Mutating a minibinder against a Marinobacter host attachment protein

The surface covered by this 84-residue minibinder lay on a host attachment protein from an unclassified Marinobacter. It consisted of an exposed beta strand, the loop following it, several arginines and a glutamate on a nearby helix.

Target sequence: MNKWVLVADSSRARVFQMPQPRGDLEELTTMVNPAARLKEHDLVSDSPGAHGDGAMAGRHRMPQKNTARSIANREFAREIAQWLRQAHNENRFDALVIVAAPHFLGELRPELDEQVRQMVTEEMSLDITRASPSEIAATLARHQ

Starting binder sequence: MKLIAEIDLNNLTNEDFDILADFAAKNDGKFIVQYDPDDEPSLIREKKDGSKVVATSYKDGKTVLSGEDALIGFENGTLYLYED

This is the structural model for those sequences.
């Protein structure tokens, strides 16, 4: 059984293998969100929305829930989900623990396809992406 | 070109990942780090066109940089990032 642990926030996604039956977390991969350090003004596009072919109705956008930051974070979540889908298709893991910062977990969960979602044995809403592998393992042990 | 960072792939820190994110934000593409069972990380830069630059250190001290990017150097386990 290959159990993986994903620890993620809007800046990074870290993937660990949890050796069975015993052992420390072994880090496998870290994906870096290229938009993580951009300021809001750097994320704003001058392009009008190409969506909405309706005449004048397409010009009125109310962007409060779709800020440039939230769009960039959702794209990172989609990238993580695609990476996990590919890894699952390659039979690299049989079980998945997801640990993610609260707001990012909400963005990540809808992006997971059904096959990956079926492998998820536990989800934790914790902001520990910057922690060491040993600190992460200790935290996982406390949340049995 | 101006050197903006030196990153030790054998001792990546949270600050190093912040630098990688800043670089990726400024210079299209993204970074992925893969860890090898032999303890040597590889850094992969995936460019917008789908091409890859891969920096790898091996246990015997050999280092390899595959692919081309004028803004990235790699020598003796250290990644060098440049800006125009």
């Amino acid at each position: 059984m290959n159990k993986w642990v994903l620890v993620a926030d809007s800046s990074r996604a870290r993937v660990f293998q949890m050796p069975q039956p015993r052992g420390d977390l072994e880090e496998l991969t870290t994906m870096v969100n290229p938009a993580a350090r951009l300021k809001e003004h750097d994320l704003v596009s001058d392009s009008p929305g190409a969506h909405g072919d309706g005449a004048m109705a397409g010009r009125h956008r109310m962007p409060q829930k779709n800020t440039a930051r939230s769009i960039a974070n959702r794209e990172f979540a989609r990238e993580i989900a695609q990476w996990l889908r590919q890894a699952h298709n390659e039979n690299r893991f049989d079980a998945l623990v997801i640990v993610a910062a609260p707001h990012f977990l909400g963005e990540l969960r809808p992006e997971l396809d059904e096959q990956v979602r079926q492998m998820v044995t536990e989800e934790m809403s914790l902001d520990i992406t910057r922690a060491s592998p040993s600190e992460i393992a200790a935290t996982l042990a406390r949340h049995q | 070109m101006k050197l903006i960072a030196e990153i030790d792939l054998n001792n990546l820190t949270n600050e190093d990942f912040d630098i990688l994110a800043d670089f990726a934000a400024k210079n299209d593409g993204k970074f992925i780090v893969q860890y090898d069972p032999d303890d040597e990380p590889s850094l992969i830069r995936e460019k917008k066109d789908g091409s890859k630059v891969v920096a790898t250190s091996y246990k015997d001290g050999k280092t390899v940089l595959s692919g081309e990017d004028a803004l990235i150097g790699f020598e003796n386990g250290t990644l060098y990032l440049y800006e125009d």

The binder's second strand paired with the target strand, its Phe31, Val33 and Tyr35 making backbone hydrogen bonds to target Val32, Thr30 and Leu28, respectively. Its first helix lay alongside, facing target Arg12, Arg37 and Arg130. All structures and effects described here were computed, not measured. Each candidate carried several binder mutations and was compared with the current lead, the best design up to that point.

The first candidate was D18E/G29A/K30E. Binder Asp18 had rested against target Arg37 and formed a salt bridge with Arg130, Gly29 had grazed target Pro34, and Lys30 had paired with target Glu79. Incorporating these mutations was predicted to reduce affinity sharply. No reliable binding pose emerged. Placing a negative charge opposite Glu79 was a plausible cause, though the other changes could have contributed.

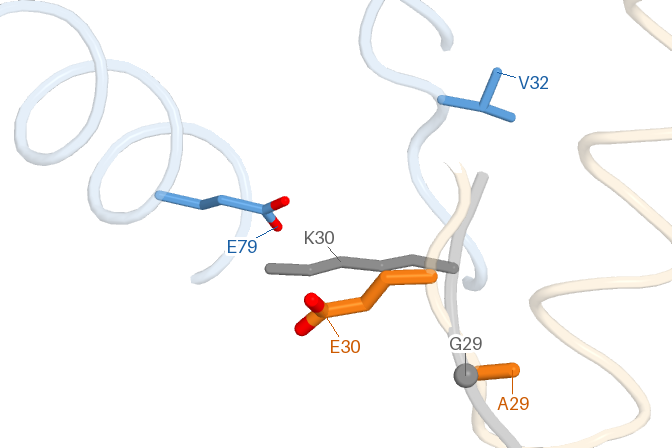
K30E and G29A overlaid on the earlier pose near target Val32 and Glu79, with old side chains gray, new ones orange and target residues blue. These views use one predicted model apiece and draw its polar contacts as dashes; a bond that most other predictions lack is treated as absent in the text.

In D22W/A24V/F31M, binder Asp22 had formed a salt bridge with target Arg37, while Ala24 and Phe31 had leaned on target Pro34 and Val32. With these changes, predicted affinity fell steeply. Binder Trp22 only brushed the arginine, Val24 still met the proline, and Met31 kept the backbone hydrogen bond but lost the packing. Losing both a charge pair and an aromatic contact probably explained the decline.

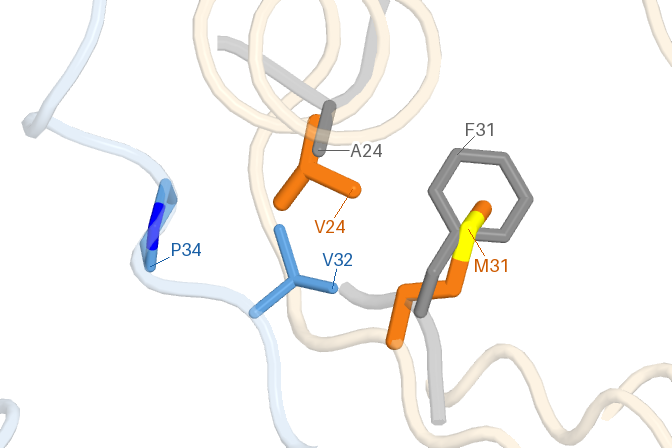
F31M and A24V beside target Val32 and Pro34.

F17Q/A21D/A25F altered the binder helix, where Phe17 had nestled among target Arg12, Thr30 and Val32, and the alanines had touched target Arg37 and Leu38, respectively. The computed verdict was strongly affinity-reducing. The binder could not be placed with confidence, perhaps because polar side chains had entered a closely packed face, where shedding water is costly.

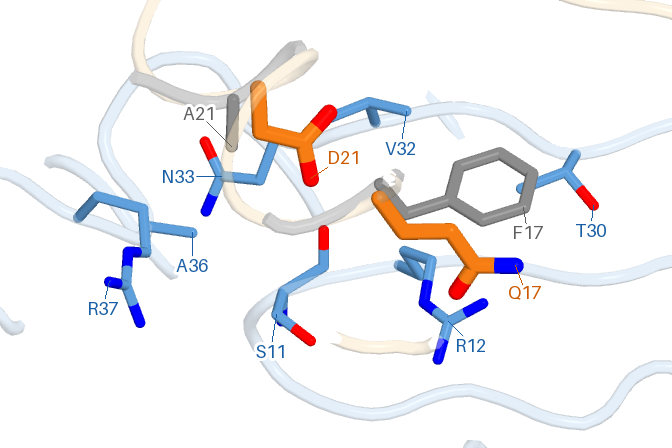
F17Q and A21D on the earlier pose, with target Arg12, Thr30, Val32 and Arg37.

F17Y/A21F/D22Y added a hydroxyl to the binder ring lying on target Arg12, Thr30 and Val32, and put aromatics where Ala21 and Asp22 had met target Arg37. Modelled binding afterward was much reduced, with no dependable pose. The rings may have crowded the helix away from the target, and tyrosine could not supply the aspartate's charge.

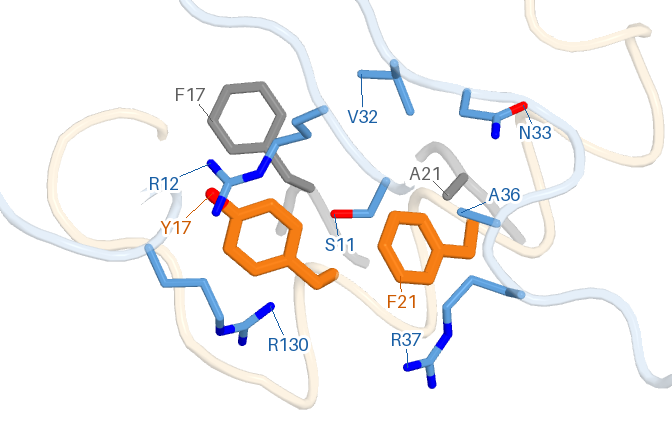
A21F and F17Y on the earlier pose, near target Arg12, Val32 and Arg37.

Next came D18N/A25F/Y35N. Binder Asp18 had paired with target Arg130, Ala25 had touched target Leu38, and Tyr35 had stretched across target Glu27, Leu28 and Thr29. Introducing the set was expected to weaken affinity greatly, and the binder's position became uncertain. Asparagine has neither aspartate's charge nor tyrosine's broad surface, so both helix and strand may have lost support.

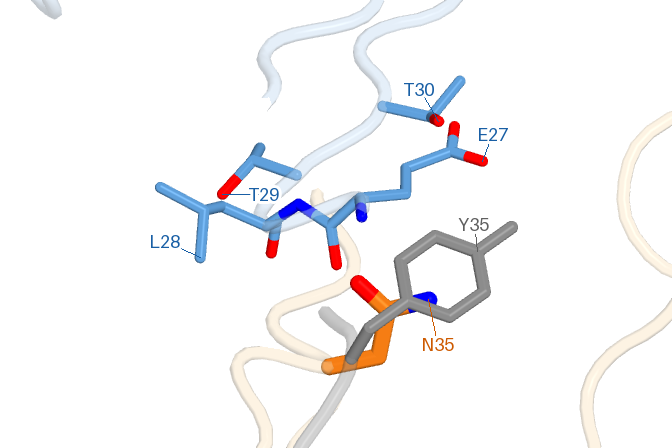
Y35N beside target Glu27, Leu28, Thr29 and Thr30.

F17P/D18S/G29K replaced the binder's ring against target Arg12, Thr30 and Val32, its acid facing target Arg130, and a loop glycine skimming target Pro34. In this case, predicted affinity dropped far below that of the current lead. No convincing complex formed. Proline lacks the amide hydrogen used in helical bonding and might have distorted the helix, while serine could not form a salt bridge.

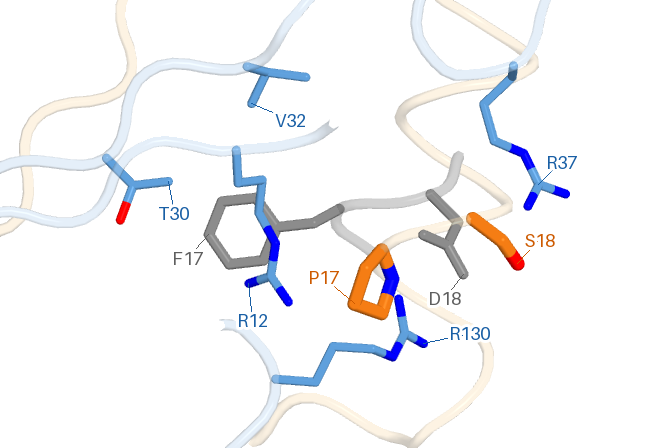
F17P and D18S on the earlier pose, among target Arg12, Thr30, Val32, Arg37 and Arg130.

In A21G/Q34D/L43V, binder Ala21 had pressed on target Arg37, Gln34 had lightly touched target Leu28 and Thr29, and Leu43, in the third strand, had no lasting target contact. The prediction classed the set as affinity-enhancing, and it became the current lead.

Binder Asp34 now hydrogen-bonded to target Thr29, Gly21 grazed target Val32, Asn33 and Pro34, and Val43 still had no steady partner. A short carboxylate is a good acceptor for a threonine hydroxyl, and removing a methyl group may have let the helix settle against the target loop. The gain could not be assigned to any one mutation, and all three were carried forward.

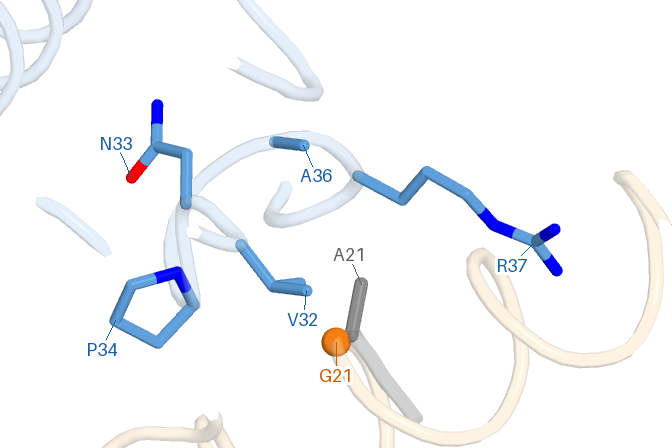
A21G near target Val32, Asn33, Pro34 and Arg37.

D18Q/G21Y/F31I was built on this lead, in which binder Asp18 formed salt bridges with target Arg37 and Arg130, Gly21 lay by the target loop, and Phe31 rested on target Val32. Binding after these mutations was predicted to be far weaker, and no trustworthy pose was found. Tyrosine probably needed more room than the glycine site offered, and glutamine removed a charge suited to the arginines.

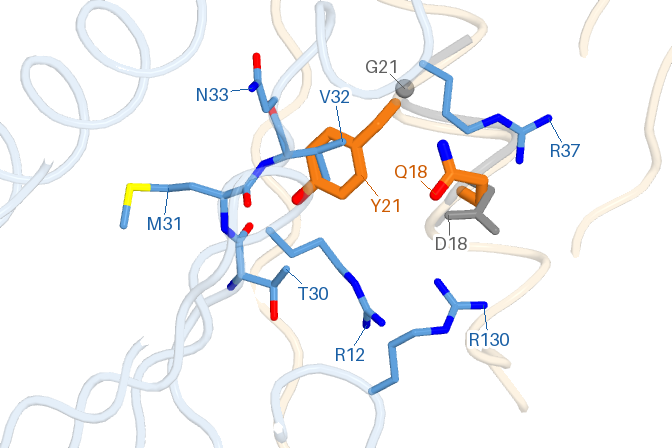
G21Y and D18Q on the earlier pose, with target Val32, Asn33, Arg37 and Arg130.

K30P/D34E/Y35L changed the binder's pairing strand at its salt bridge to target Glu79, its hydrogen bond to target Thr29 and its ring over target Glu27 to Thr29. Incorporating the trio cut computed affinity severely and left the pose unresolved. Proline fits poorly in most strands and may have disturbed the backbone pairing as well as removing the lysine's charge.

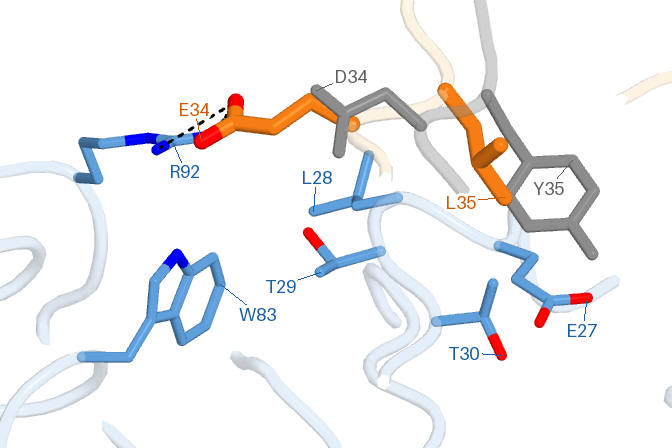
Y35L and D34E near target Glu27 to Thr30, Trp83 and Arg92.

G21A/D34E/D39K restored alanine where binder Gly21 had skimmed target Val32 to Pro34, lengthened the acid bonded to target Thr29, and reversed the charge of binder Asp39, which had no steady contact. With these substitutions, affinity was expected to decrease. Binder Ala21 again met target Arg37, Glu34 only brushed target Leu28 and Thr29, and Lys39 found no partner. The missing hydrogen bond suggested that the acid's reach mattered, although that change was not isolated.

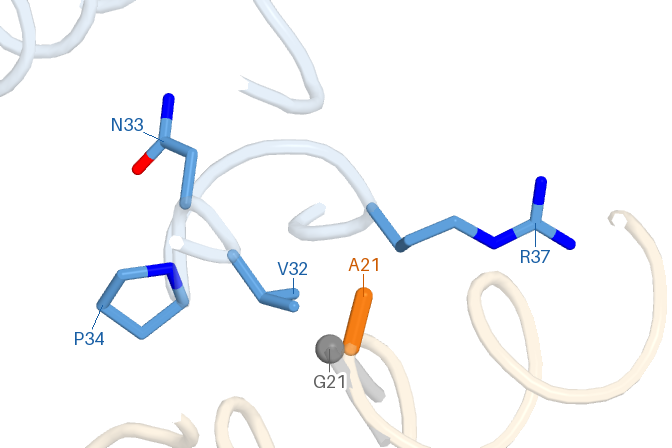
G21A beside target Val32, Asn33, Pro34 and Arg37.

D18E/A24L/D34W enlarged binder Asp18, which had paired with target Arg37 and Arg130, Ala24, which had touched target Pro34, and Asp34, the partner of target Thr29. The combination was rated strongly affinity-reducing in the prediction, with no credible placement. Tryptophan could not accept a hydrogen bond as aspartate had, and the other longer side chains may have fitted poorly.

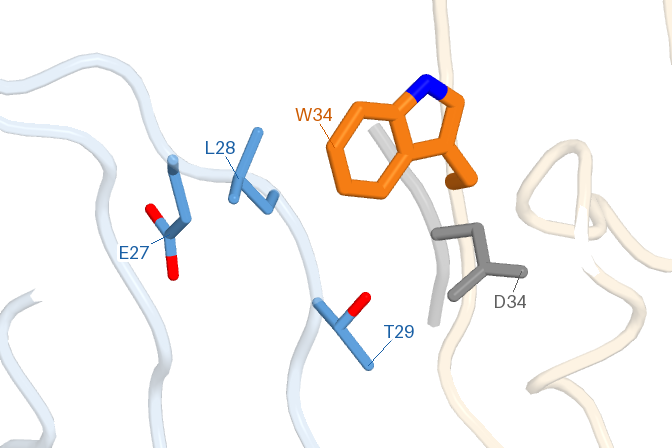
D34W on the earlier pose, with target Glu27, Leu28 and Thr29.

In D22E/K30Y/Y35E, binder Asp22 and Lys30 had formed charge pairs with target Arg37 and Glu79, and Tyr35 had covered target Glu27 to Thr29. Predicted binding afterward was greatly diminished. Without a reliable pose the cause stayed uncertain, but the lysine's charge was gone, and the new acid at position 35 might have repelled target Glu27.

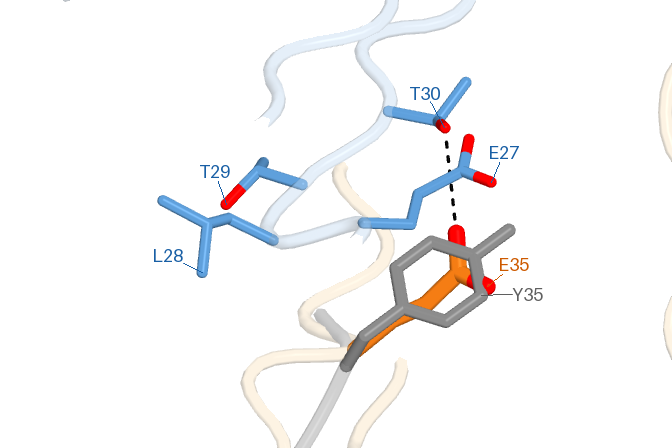
Y35E alongside target Glu27, Leu28, Thr29 and Thr30.

F17Y/F31V/Y35W exchanged the binder's interface aromatics: Phe17 against target Arg12, Thr30 and Val32, Phe31 against that same valine, and Tyr35 along target Glu27 to Thr29. Making these swaps was predicted to lower affinity drastically. The complex was poorly defined, which suggested that side-chain shape mattered at one or more of these sites, beyond being aromatic or hydrophobic.

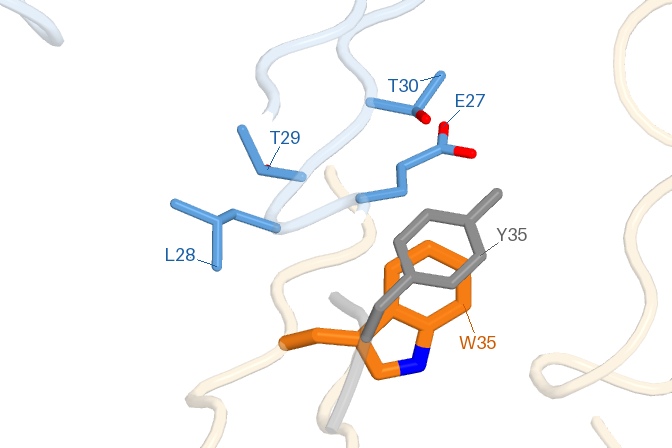
Y35W next to target Glu27, Leu28, Thr29 and Thr30.

N14F/F17L/V33M followed. Binder Asn14 had hydrogen-bonded to target Arg12 and the backbone of Arg130, Phe17 had lain on target Arg12, Thr30 and Val32, and Val33 had paired with the threonine's backbone. Under these changes, modelled affinity decreased greatly, and no clear pose remained. A phenyl ring cannot reproduce an amide's hydrogen bonds, and leucine may have filled the aromatic site incompletely.

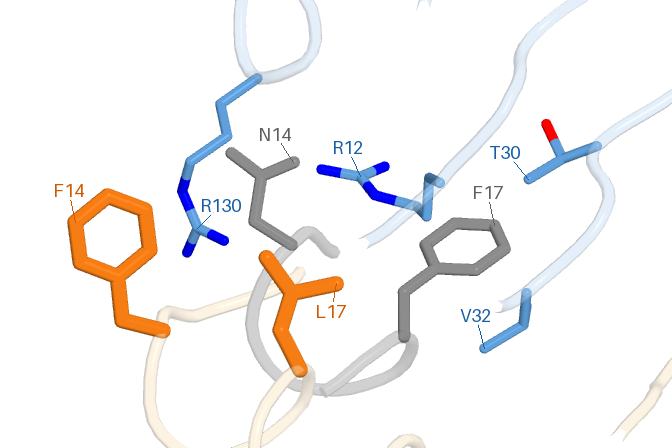
N14F and F17L on the earlier pose, with target Arg12, Thr30, Val32 and Arg130.

N14F/A24I/Y35H replaced the binder amide bonded to target Arg12 and Arg130, the methyl on target Pro34 and the ring over target Glu27 to Thr29. The computed assessment was heavily affinity-reducing, with the binder's placement in doubt. Sharing N14F with the previous candidate pointed to a role for the amide, though bulkier isoleucine or smaller histidine could also have been responsible.

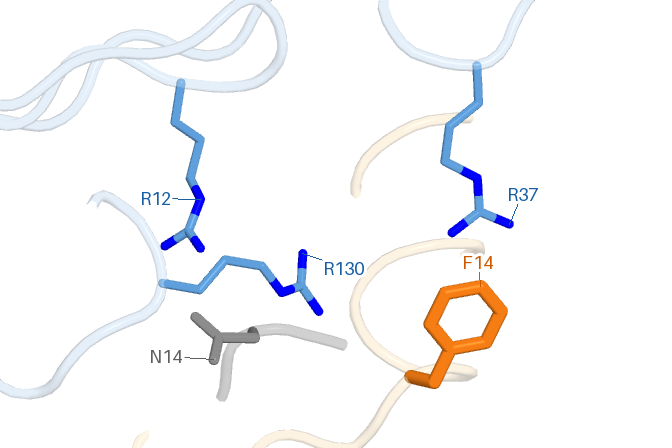
N14F on the earlier pose, near target Arg12, Arg37 and Arg130.

D18S/D22Q/D34P substituted the binder aspartates that had engaged target Arg37 and Arg130 from the helix and target Thr29 from the strand. Binding after the change was computed to be far poorer, and no settled pose appeared. Neutral side chains presumably left the arginines without counter-charges, while proline may have bent the strand.

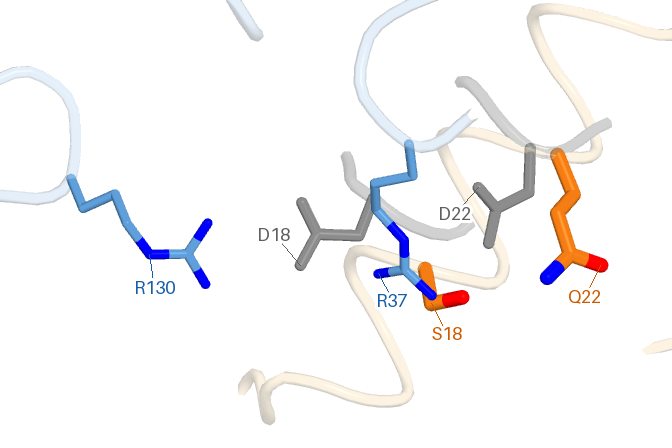
D18S and D22Q on the earlier pose, with target Arg37 and Arg130.

In D18N/D22A/F31Q, the same helix aspartates had faced target Arg37 and Arg130, and binder Phe31 had covered target Val32. Incorporating these mutations was expected to cost a great deal of affinity. The prediction gave no firm arrangement. Asparagine nearly matches aspartate in shape, so lost charge was a likely factor, along with the missing nonpolar ring.

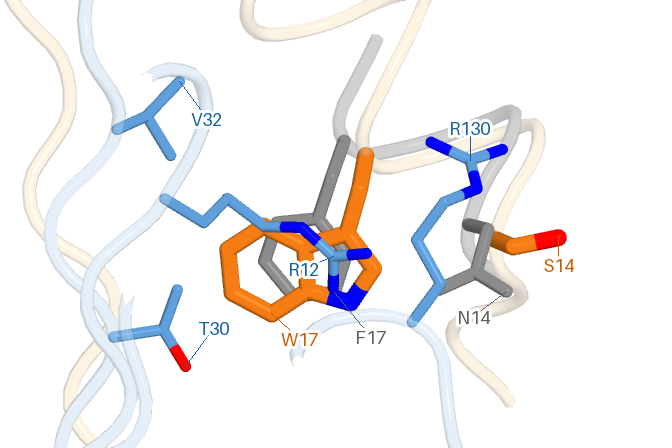
F17W and N14S on the earlier pose, with target Arg12, Thr30, Val32 and Arg130.

That candidate had been preceded by N14S/F17W/V33I, made from the same lead. Binder Asn14 had bonded to target Arg12 and Arg130, Phe17 had sat among target Arg12, Thr30 and Val32, and Val33 had paired with target Thr30. With this set, predicted affinity fell a long way, and the pose was unreliable. Serine may have been too short to span the amide's partners, and tryptophan too large for its site.

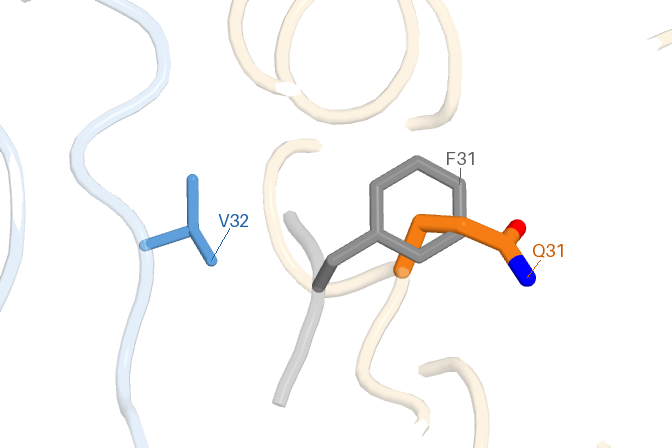
F31Q beside target Val32.

D36N/E40S/P41T changed binder Asp36 in the second strand and Glu40 and Pro41 in the third, none of which had steadily touched the target. The predicted effect was affinity-enhancing, and this candidate became the current lead. The new residues made no lasting target contacts either, and binder Tyr35 lost its packing against target Thr29, so the contacts did not explain the gain. An indirect effect on the binder's sheet or charge was possible.

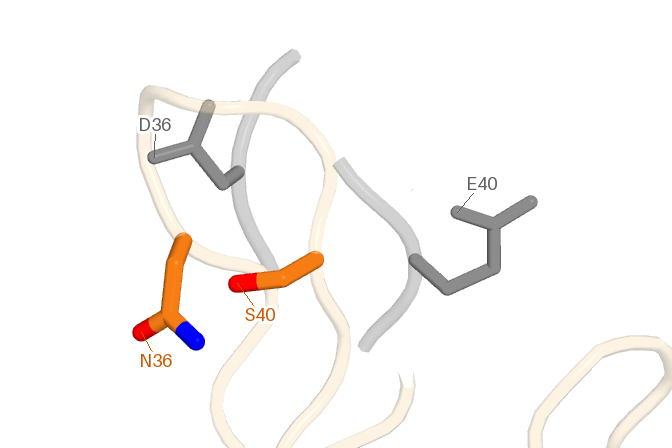
D36N and E40S, with no target residue near enough to be drawn.

This last lead was the best design overall. It carried A21G/Q34D/D36N/E40S/P41T/L43V, had a confidently modelled interface and was predicted to bind far better than the starting design.

Final binder sequence: MKLIAEIDLNNLTNEDFDILGDFAAKNDGKFIVDYNPDDSTSVIREKKDGSKVVATSYKDGKTVLSGEDALIGFENGTLYLYED

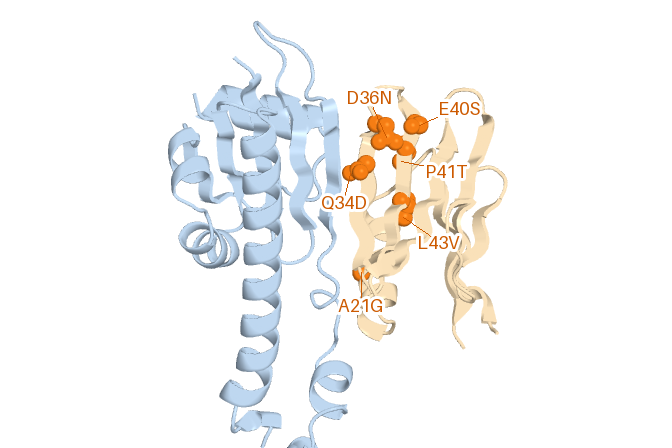
The whole final complex, with the target pale blue, the binder pale orange and side chains differing from the start as orange spheres.

Against this target, the predictions favored a binder strand whose positions 31, 33 and 35 paired with the backbone of target Val32, Thr30 and Leu28. Along it they favored Phe31 and Tyr35 for packing, a positive Lys30 opposite target Glu79, and a short acid, Asp34, at target Thr29. On the binder helix, the preferred set was the Asn14 amide for target Arg12 and Arg130, the plain ring of Phe17, and negative Asp18 and Asp22 for target Arg130 and Arg37. Small binder residues, Gly21, Ala24 and Ala25, suited the target loop from Asn33 to Leu38.

The predictions disfavored combinations that added bulk at those small positions, removed or reversed paired charges, reshaped the aromatics, or put proline in the contacting helix or strand. Because mutations always came in groups, each single-position preference remained an inference. Both predicted gains left the salt-bridging and aromatic residues in place and changed more modest contacts or residues outside the interface.